# Fitting a minibinder to a Rhodococcus Wbl protein

The target is a 4Fe-4S Wbl-type domain-containing protein from Rhodococcus. The site combines helices, strands and loops, with arginines flanking a largely nonpolar patch.

Target sequence: MTARRSAPTVLPCSIDPQSWDIDEGSYRAGRDAQRECFQCPRLAACRAEVAKMIAAGDPPQSTIWAGVAYRHDGTAVATDRELRVYYSRVEGQRAIERGSAA

Starting binder, 91 residues: NIIKLIIKIIILIEFFNRLNASGSITFSELEILLSIGNELYNQLQEMLSYIKKNSGDGKESEEDIKILEEAQEALEEVMIKIIILLIKEDQ

Computed backbone of the complex, before any changes:
Amino acid sequence: MTARRSAPTVLPCSIDPQSWDIDEGSYRAGRDAQRECFQCPRLAACRAEVAKMIAAGDPPQSTIWAGVAYRHDGTAVATDRELRVYYSRVEGQRAIERGSAA
Amino acid sequence: NIIKLIIKIIILIEFFNRLNASGSITFSELEILLSIGNELYNQLQEMLSYIKKNSGDGKESEEDIKILEEAQEALEEVMIKIIILLIKEDQ
């Protein structure tokens, strides 16, 4: 169990966490998740939390935090072009795995 | 109105690009730019929602929606850049 900082409000990322997982989602789902973060009243708090995680040597991995996508190695995806490339690889790999059955 | 909002978004983006290129943008400047960006983003979402809800006709509304959605993507890209910089400065 994790008490997520005792937040009083249920956040969209808590309701549909799969959309914030960039290794499991799609480009469109990821952009929609970023857009939810941009409109979230907790954006500044999430930003501060990410800064703490990075300072502790534990950056976000394979997820979107505070509107920013982070790769498996914890590096931020700074541009839409890089984000599209990332999702193209992930979606392609999943399609190969589904189609191979072997 | 749509044109006025788009001009404000363009001005914000150009101002951020100029400050960022200078290499000396401060945490306070980043916070101010993000606050302005967030306000414009909320106005943009309200306008899109209004047009989509009150549009009975496809053609003129569709062009307005397309223009606003293009502005949204440009603003989102700048907001992401600002957020990344703020996170770096907050470490």
């Amino acid at each position: 169990m994790t008490a997520r900082r005792s937040a009083p409000t249920v956040l969209p990322c808590s309701i549909d966490p799969q959309s914030w997982d960039i290794d499991e989602g799609s480009y469109r789902a990821g952009r929609d998740a970023q857009r939810e973060c941009f409109q979230c009243p907790r954006l500044a708090a999430c930003r501060a939390e990410v800064a703490k995680m990075i300072a502790a040597g534990d950056p976000p991995q394979s997820t979107i935090w505070a509107g920013v996508a982070y790769r498996h190695d914890g590096t931020a995806v700074a541009t839409d072009r890089e984000l599209r490339v990332y999702y193209s690889r992930v979606e392609g790999q999943r399609a190969i795995e589904r189609g191979s059955a072997a | 109105n749509i044109i006025k909002l788009i001009i404000k978004i363009i001005i914000l983006i150009e101002f951020f690009n100029r400050l960022n290129a200078s290499g000396s943008i401060t945490f306070s400047e980043l916070e101010i730019l993000l606050s302005i960006g967030n306000e414009l983003y909320n106005q943009l979402q309200e306008m899109l929602s209004y047009i989509k809800k009150n549009s009975g006709d496809g053609k003129e509304s569709e062009e307005d929606i397309k223009i606003l959605e293009e502005a949204q993507e440009a603003l989102e890209e700048v907001m992401i850049k600002i957020i990344i910089l703020l996170i770096k400065e907050d470490q």

Every structure and outcome here is a prediction, and none rests on binding measurements. Each trial alters the parent sequence, the best design so far. Three-letter residue names refer to the target unless marked as the binder's.

## Helix 3 and its neighbors

What happens when the binder takes asparagine 38 to serine, glutamate 76 to lysine and lysine 81 to arginine? The asparagine grazes Phe38 and the lysine Ala78, while the glutamate forms salt bridges with Arg31 and Arg35 and rests on Phe38. The combination is predicted to diminish binding sharply, and no reliable pose emerges. Placing a positive charge beside those arginines is the likeliest cause.

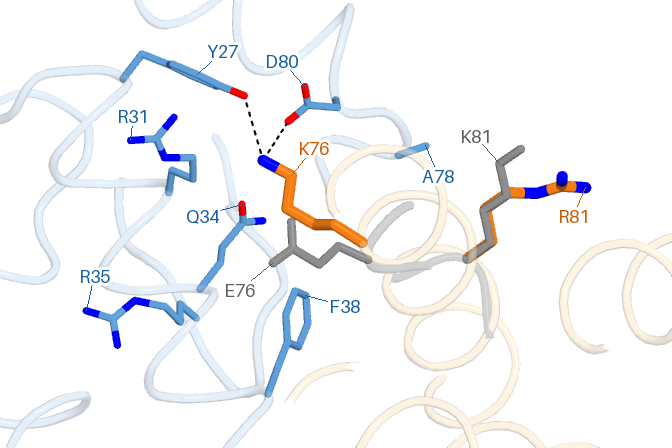
Glutamate 76 to lysine and lysine 81 to arginine near Arg31, Arg35 and Ala78, with old side chains gray, new ones orange and target residues blue. Only one of the repeated predictions is pictured each time, with dashes for its possible hydrogen bonds; the discussion ignores those that don't recur across predictions.

How does the binder fare with glutamate 76 to glutamine, isoleucine 87 to leucine and glutamine 91 to phenylalanine? Besides the arginine-bound glutamate, this alters an isoleucine lying against Arg47, Val50 and Ala51 and a terminal glutamine touching Ile54. The variant underperforms in silico. Its placement is uncertain, so lost charge pairing cannot be separated from a poorer fit near the binder's end.

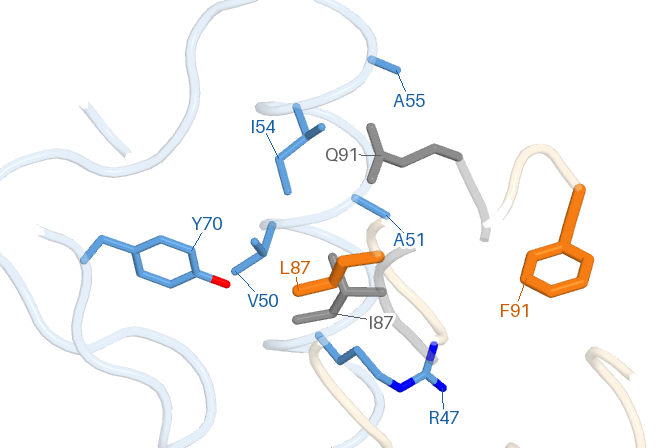
Isoleucine 87 to leucine and glutamine 91 to phenylalanine beside Val50, Ala51 and Ile54.

What about glutamate 73 to lysine with isoleucine 80 to threonine? The glutamate has no lasting partner, and the isoleucine sits on Phe38. These swaps are predicted to diminish binding. The lysine lies near the like-charged Arg84, and the threonine touches Ala78 instead of Phe38. Repulsion and reduced cover of the aromatic ring may both contribute.

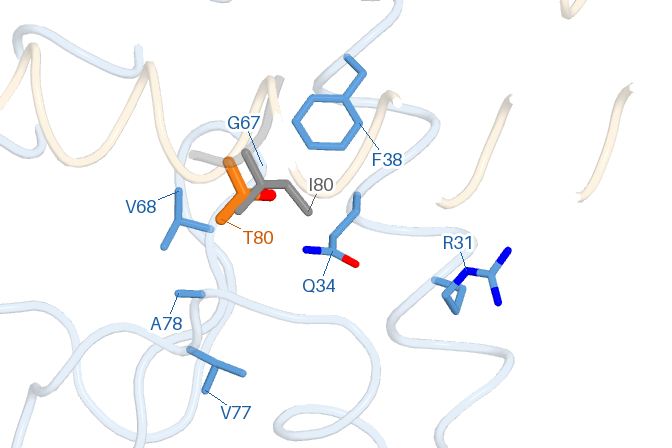
Isoleucine 80 to threonine near Phe38 and Ala78.

What follows from glutamine 45 to arginine and isoleucine 83 to aspartate? The glutamine only brushes Gln39, whereas the isoleucine nestles among Phe38, Leu43, Arg47 and Val68. This design underperforms badly in silico and finds no dependable pose. Burying a carboxylate among mostly nonpolar groups is probably costly, even with Arg47 nearby.

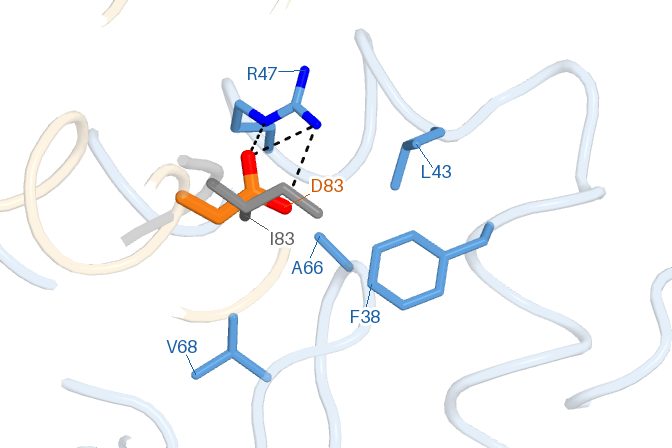
Isoleucine 83 to aspartate among Phe38, Leu43, Arg47 and Val68.

## The surface around Phe38 and Gln39

Does it matter if helix 2 takes tyrosine 41 to leucine while helix 3 takes lysine 81 to valine? The tyrosine leans on Phe38 and Gln39, and the lysine skims Ala78. Predicted binding hardly changes, so the parent sequence stays. Leucine keeps the Phe38 contact, and the binder's Asn42 gains a hydrogen bond to Gln39, perhaps offsetting packing lost elsewhere.

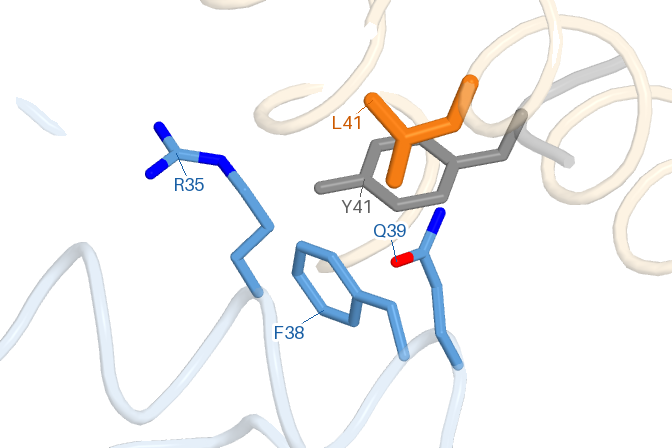
Tyrosine 41 to leucine beside Phe38 and Gln39.

What do asparagine 38 to glutamine and glutamate 77 to phenylalanine do? The asparagine scarcely reaches Phe38, and the glutamate makes no consistent contact. The pair is predicted to boost binding and enters the parent sequence. The longer glutamine hydrogen-bonds to the backbone of Phe38 and Cys40 and meets Leu43, while the new ring lies against Arg31, Thr79 and Asp80. Both engage underused surface, so either could explain the gain.

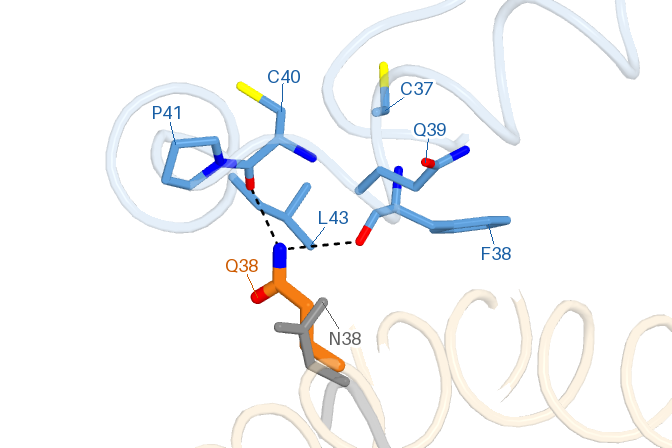
Asparagine 38 to glutamine near Phe38, Cys40 and Leu43.

How do glutamine 38 to phenylalanine, tyrosine 41 to serine and glutamate 76 to aspartate play out? The old residues provide, respectively, the backbone hydrogen bonds, packing on Phe38 and Gln39, and salt bridges to Arg31 and Arg35. In silico, the result underperforms by a wide margin. The new phenylalanine touches Phe38 but cannot make those hydrogen bonds, and both serine and aspartate end up by Arg47, the aspartate in a salt bridge. The binder appears to have shifted after losing its anchors.

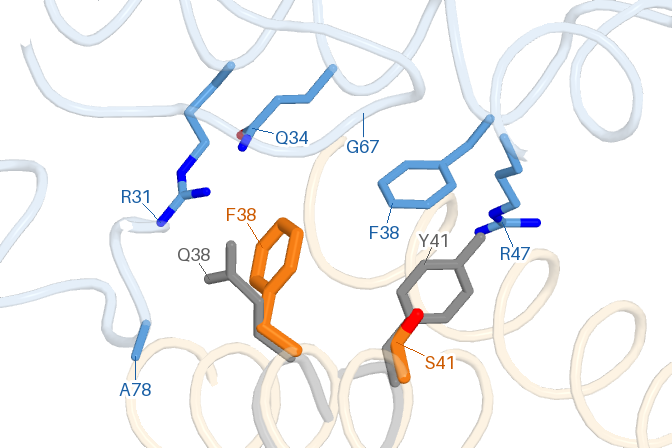
Glutamine 38 to phenylalanine and tyrosine 41 to serine near Phe38 and Arg47, with the old binder laid onto the new pose.

What is the effect of glutamate 73 to glutamine with isoleucine 80 to glutamine? The glutamate now lies near the like-charged Asp80, and the isoleucine contacts Phe38 and Ala78. The variant runs about level in silico and is not kept. The binder's Gln73 removes the charge conflict, and its Gln80 hydrogen-bonds to Gln34 and the Ala78 backbone. These polar gains may just balance the lost nonpolar packing.

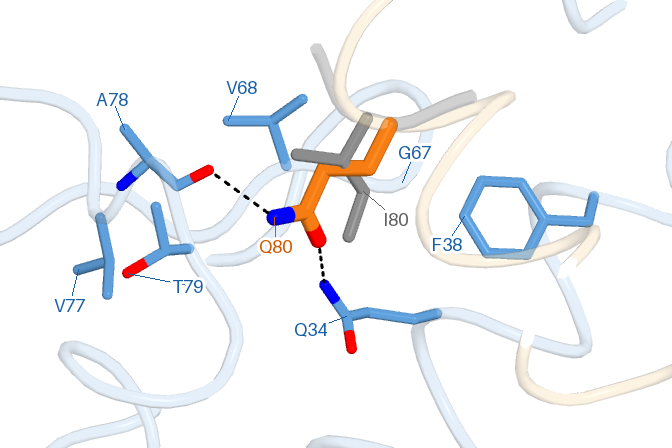
Isoleucine 80 to glutamine near Gln34, Phe38 and Ala78.

Where do tyrosine 41 to histidine and asparagine 42 to isoleucine lead? The tyrosine rests on Phe38 and Gln39, which the asparagine merely grazes. This design outperforms the parent sequence in silico and replaces it. Histidine packs against Arg35, Phe38 and Gln39 and hydrogen-bonds with Gln39, while isoleucine stays peripheral. A compact polar ring seems suited to this spot, though the swaps are not tested separately.

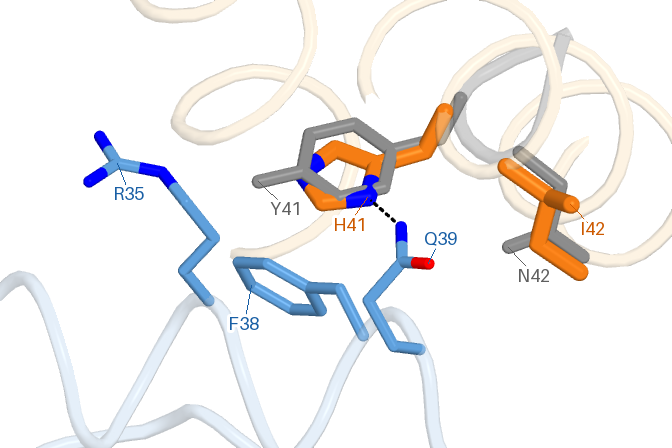
Tyrosine 41 to histidine and asparagine 42 to isoleucine beside Arg35, Phe38 and Gln39.

What comes of glutamine 38 to leucine, isoleucine 80 to phenylalanine and leucine 86 to alanine? The glutamine holds the target's backbone, the isoleucine touches Phe38 and Ala78, and the leucine lies on Arg47. Together they are predicted to diminish binding greatly. The new leucine packs on Phe38 and Leu43 without hydrogen bonding, the phenylalanine meets Gln34, Phe38 and Gly67, and the alanine loses Arg47. The binder's His41 also loses its hydrogen bonds, so added nonpolar contact apparently fails to replace the polar network.

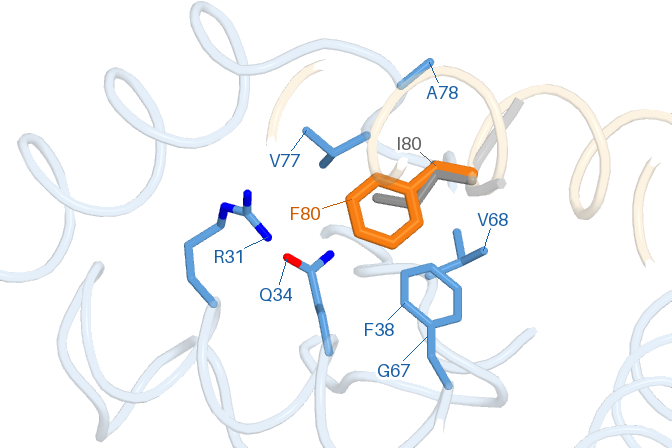
Isoleucine 80 to phenylalanine near Gln34, Phe38 and Gly67.

## Along helix 3, from Val50 to Arg31

What does isoleucine 87 to valine do alone? The isoleucine contacts Arg47, Val50 and Ala51. The swap is predicted to boost binding and is carried forward. Valine keeps the same partners, and the binder's Asp90 gains a salt bridge with Arg47. Trimming one carbon may let the helix settle more snugly.

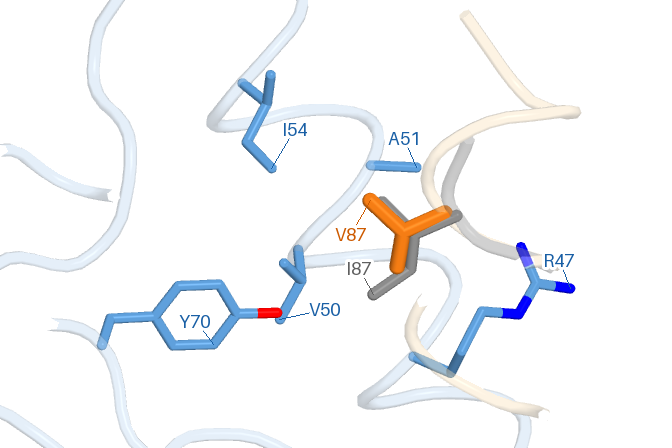
Isoleucine 87 to valine against Arg47, Val50 and Ala51.

And phenylalanine 77 to methionine? The ring covers Arg31, Thr79 and Asp80. Predicted binding is essentially unchanged, and phenylalanine stays. Methionine retains only the Asp80 contact, but the binder's Glu73 pairs with Arg31, possibly compensating. An aromatic ring seems optional here.

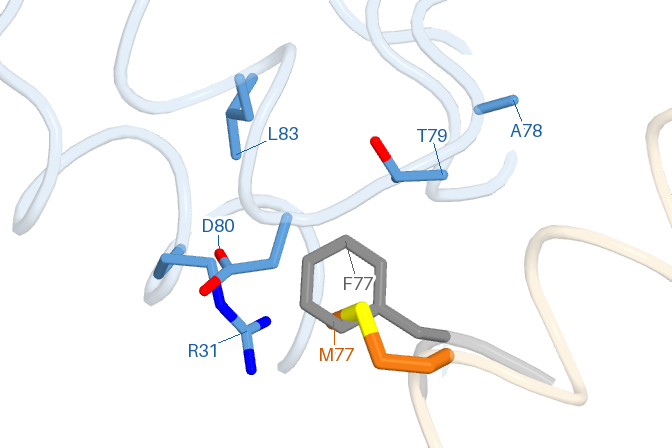
Phenylalanine 77 to methionine near Arg31, Thr79 and Asp80.

How about serine 28 to lysine, glutamine 72 to arginine and lysine 81 to aspartate? The serine has no regular partner, the glutamine packs on and hydrogen-bonds to Arg35, and the lysine brushes Ala78. The trio outperforms in silico, and all three join the parent sequence. The new arginine lies against Arg35 despite their like charges, while the other two remain largely out of contact. Elsewhere, the binder's Gln45 reaches Arg35 and its Ile80 reaches Val68, but the contacts do not clearly explain the gain.

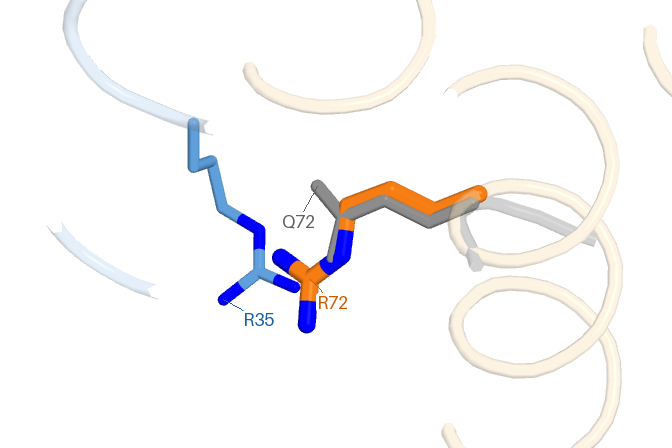
Glutamine 72 to arginine beside Arg35.

## Around the target's arginines

What results from glutamate 76 to leucine with leucine 86 to threonine? The glutamate bridges Arg31 and Arg35 and touches Phe38, while the leucine rests on Arg47. This pairing is predicted to diminish binding. The new leucine keeps Phe38 and the threonine keeps Arg47, but the glutamate's salt bridges vanish, as do hydrogen bonds between the binder's His41 and Gln39. Packing alone seems a poor substitute for the acid.

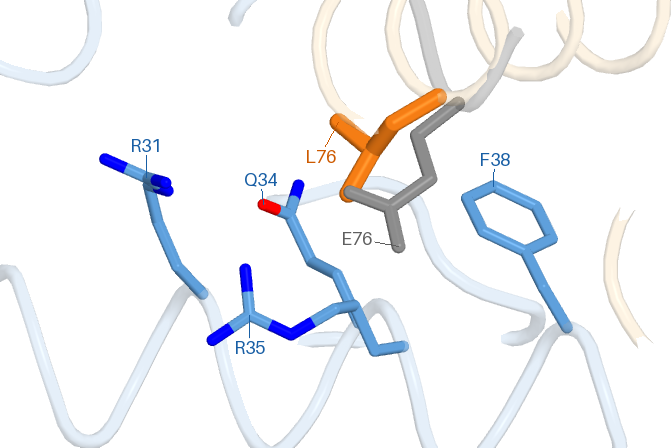
Glutamate 76 to leucine near Arg31, Arg35 and Phe38.

Does glutamate 73 to aspartate make a difference? The glutamate sits near the negative Asp80. The variant roughly matches the parent sequence in silico and is set aside. Aspartate forms salt bridges with Arg31 and Arg35, which may add little because the binder's Glu76 already engages both.

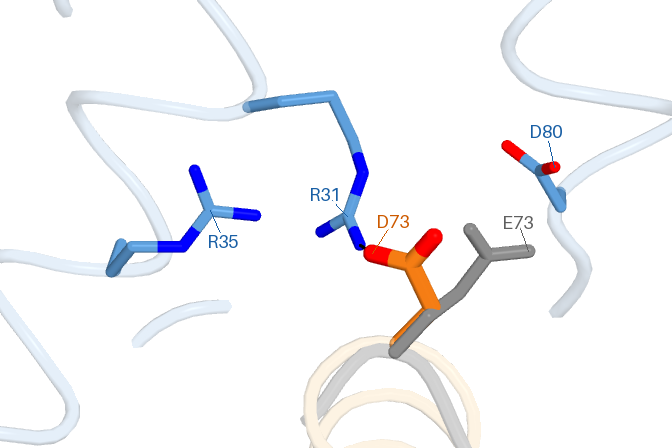
Glutamate 73 to aspartate near Arg31, Arg35 and Asp80.

What happens with histidine 41 to lysine and glutamine 91 to methionine? The histidine touches Arg35 and Phe38 and hydrogen-bonds with Gln39, while the glutamine bonds to the Ala51 backbone and contacts Ile54. The design underperforms severely in silico, with no trustworthy pose. Lysine would bring a positive charge toward Arg35 and methionine would give up a hydrogen bond, so either may be responsible.

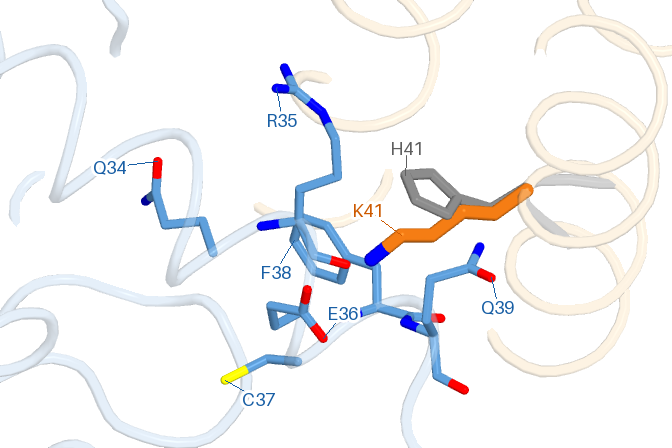
Histidine 41 to lysine near Arg35, Phe38 and Gln39, with the variant laid onto the earlier design's pose.

## What the target wants

The best design carries the binder substitutions Lys28, Gln38, His41, Ile42, Arg72, Phe77, Asp81 and Val87. It far outperforms the starting binder in silico, with a confidently modelled interface.

Best sequence: NIIKLIIKIIILIEFFNRLNASGSITFKELEILLSIGQELHIQLQEMLSYIKKNSGDGKESEEDIKILEEAREALEFVMIDIIILLVKEDQ

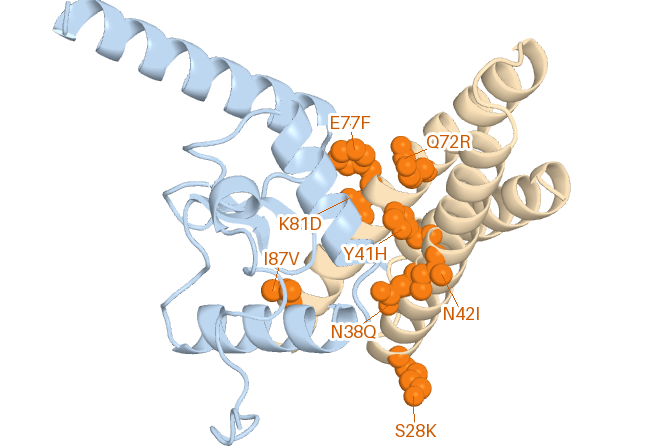
The final complex, with the target pale blue, the binder pale orange and side chains that differ from the start as orange spheres.

The predictions favor a nonpolar stripe on helix 3. The binder's Met79, Ile80, Ile83 and Ile84 together cover the target's Phe38, Val68 and nearby surface, and its Leu86 rests on Arg47. At binder position 87, valine is preferred to isoleucine against Val50 and Ala51, the only gain traced to a single swap.

Around that stripe, they favor well-placed polar groups on the binder: Glu76 for Arg31 and Arg35, Gln38 for exposed target backbone, His41 for Gln39, and Asp90 and Gln91 for Arg47 and Ala51. Binder positions 73, 77 and 81 allow some variety, and 80 can accommodate glutamine.

The predictions argue against replacing the binder's Glu76, burying an acid at 83, removing the amide at 38, or putting serine or lysine at 41. Each of these warnings comes from combined swaps, so the blame on any one position remains an inference.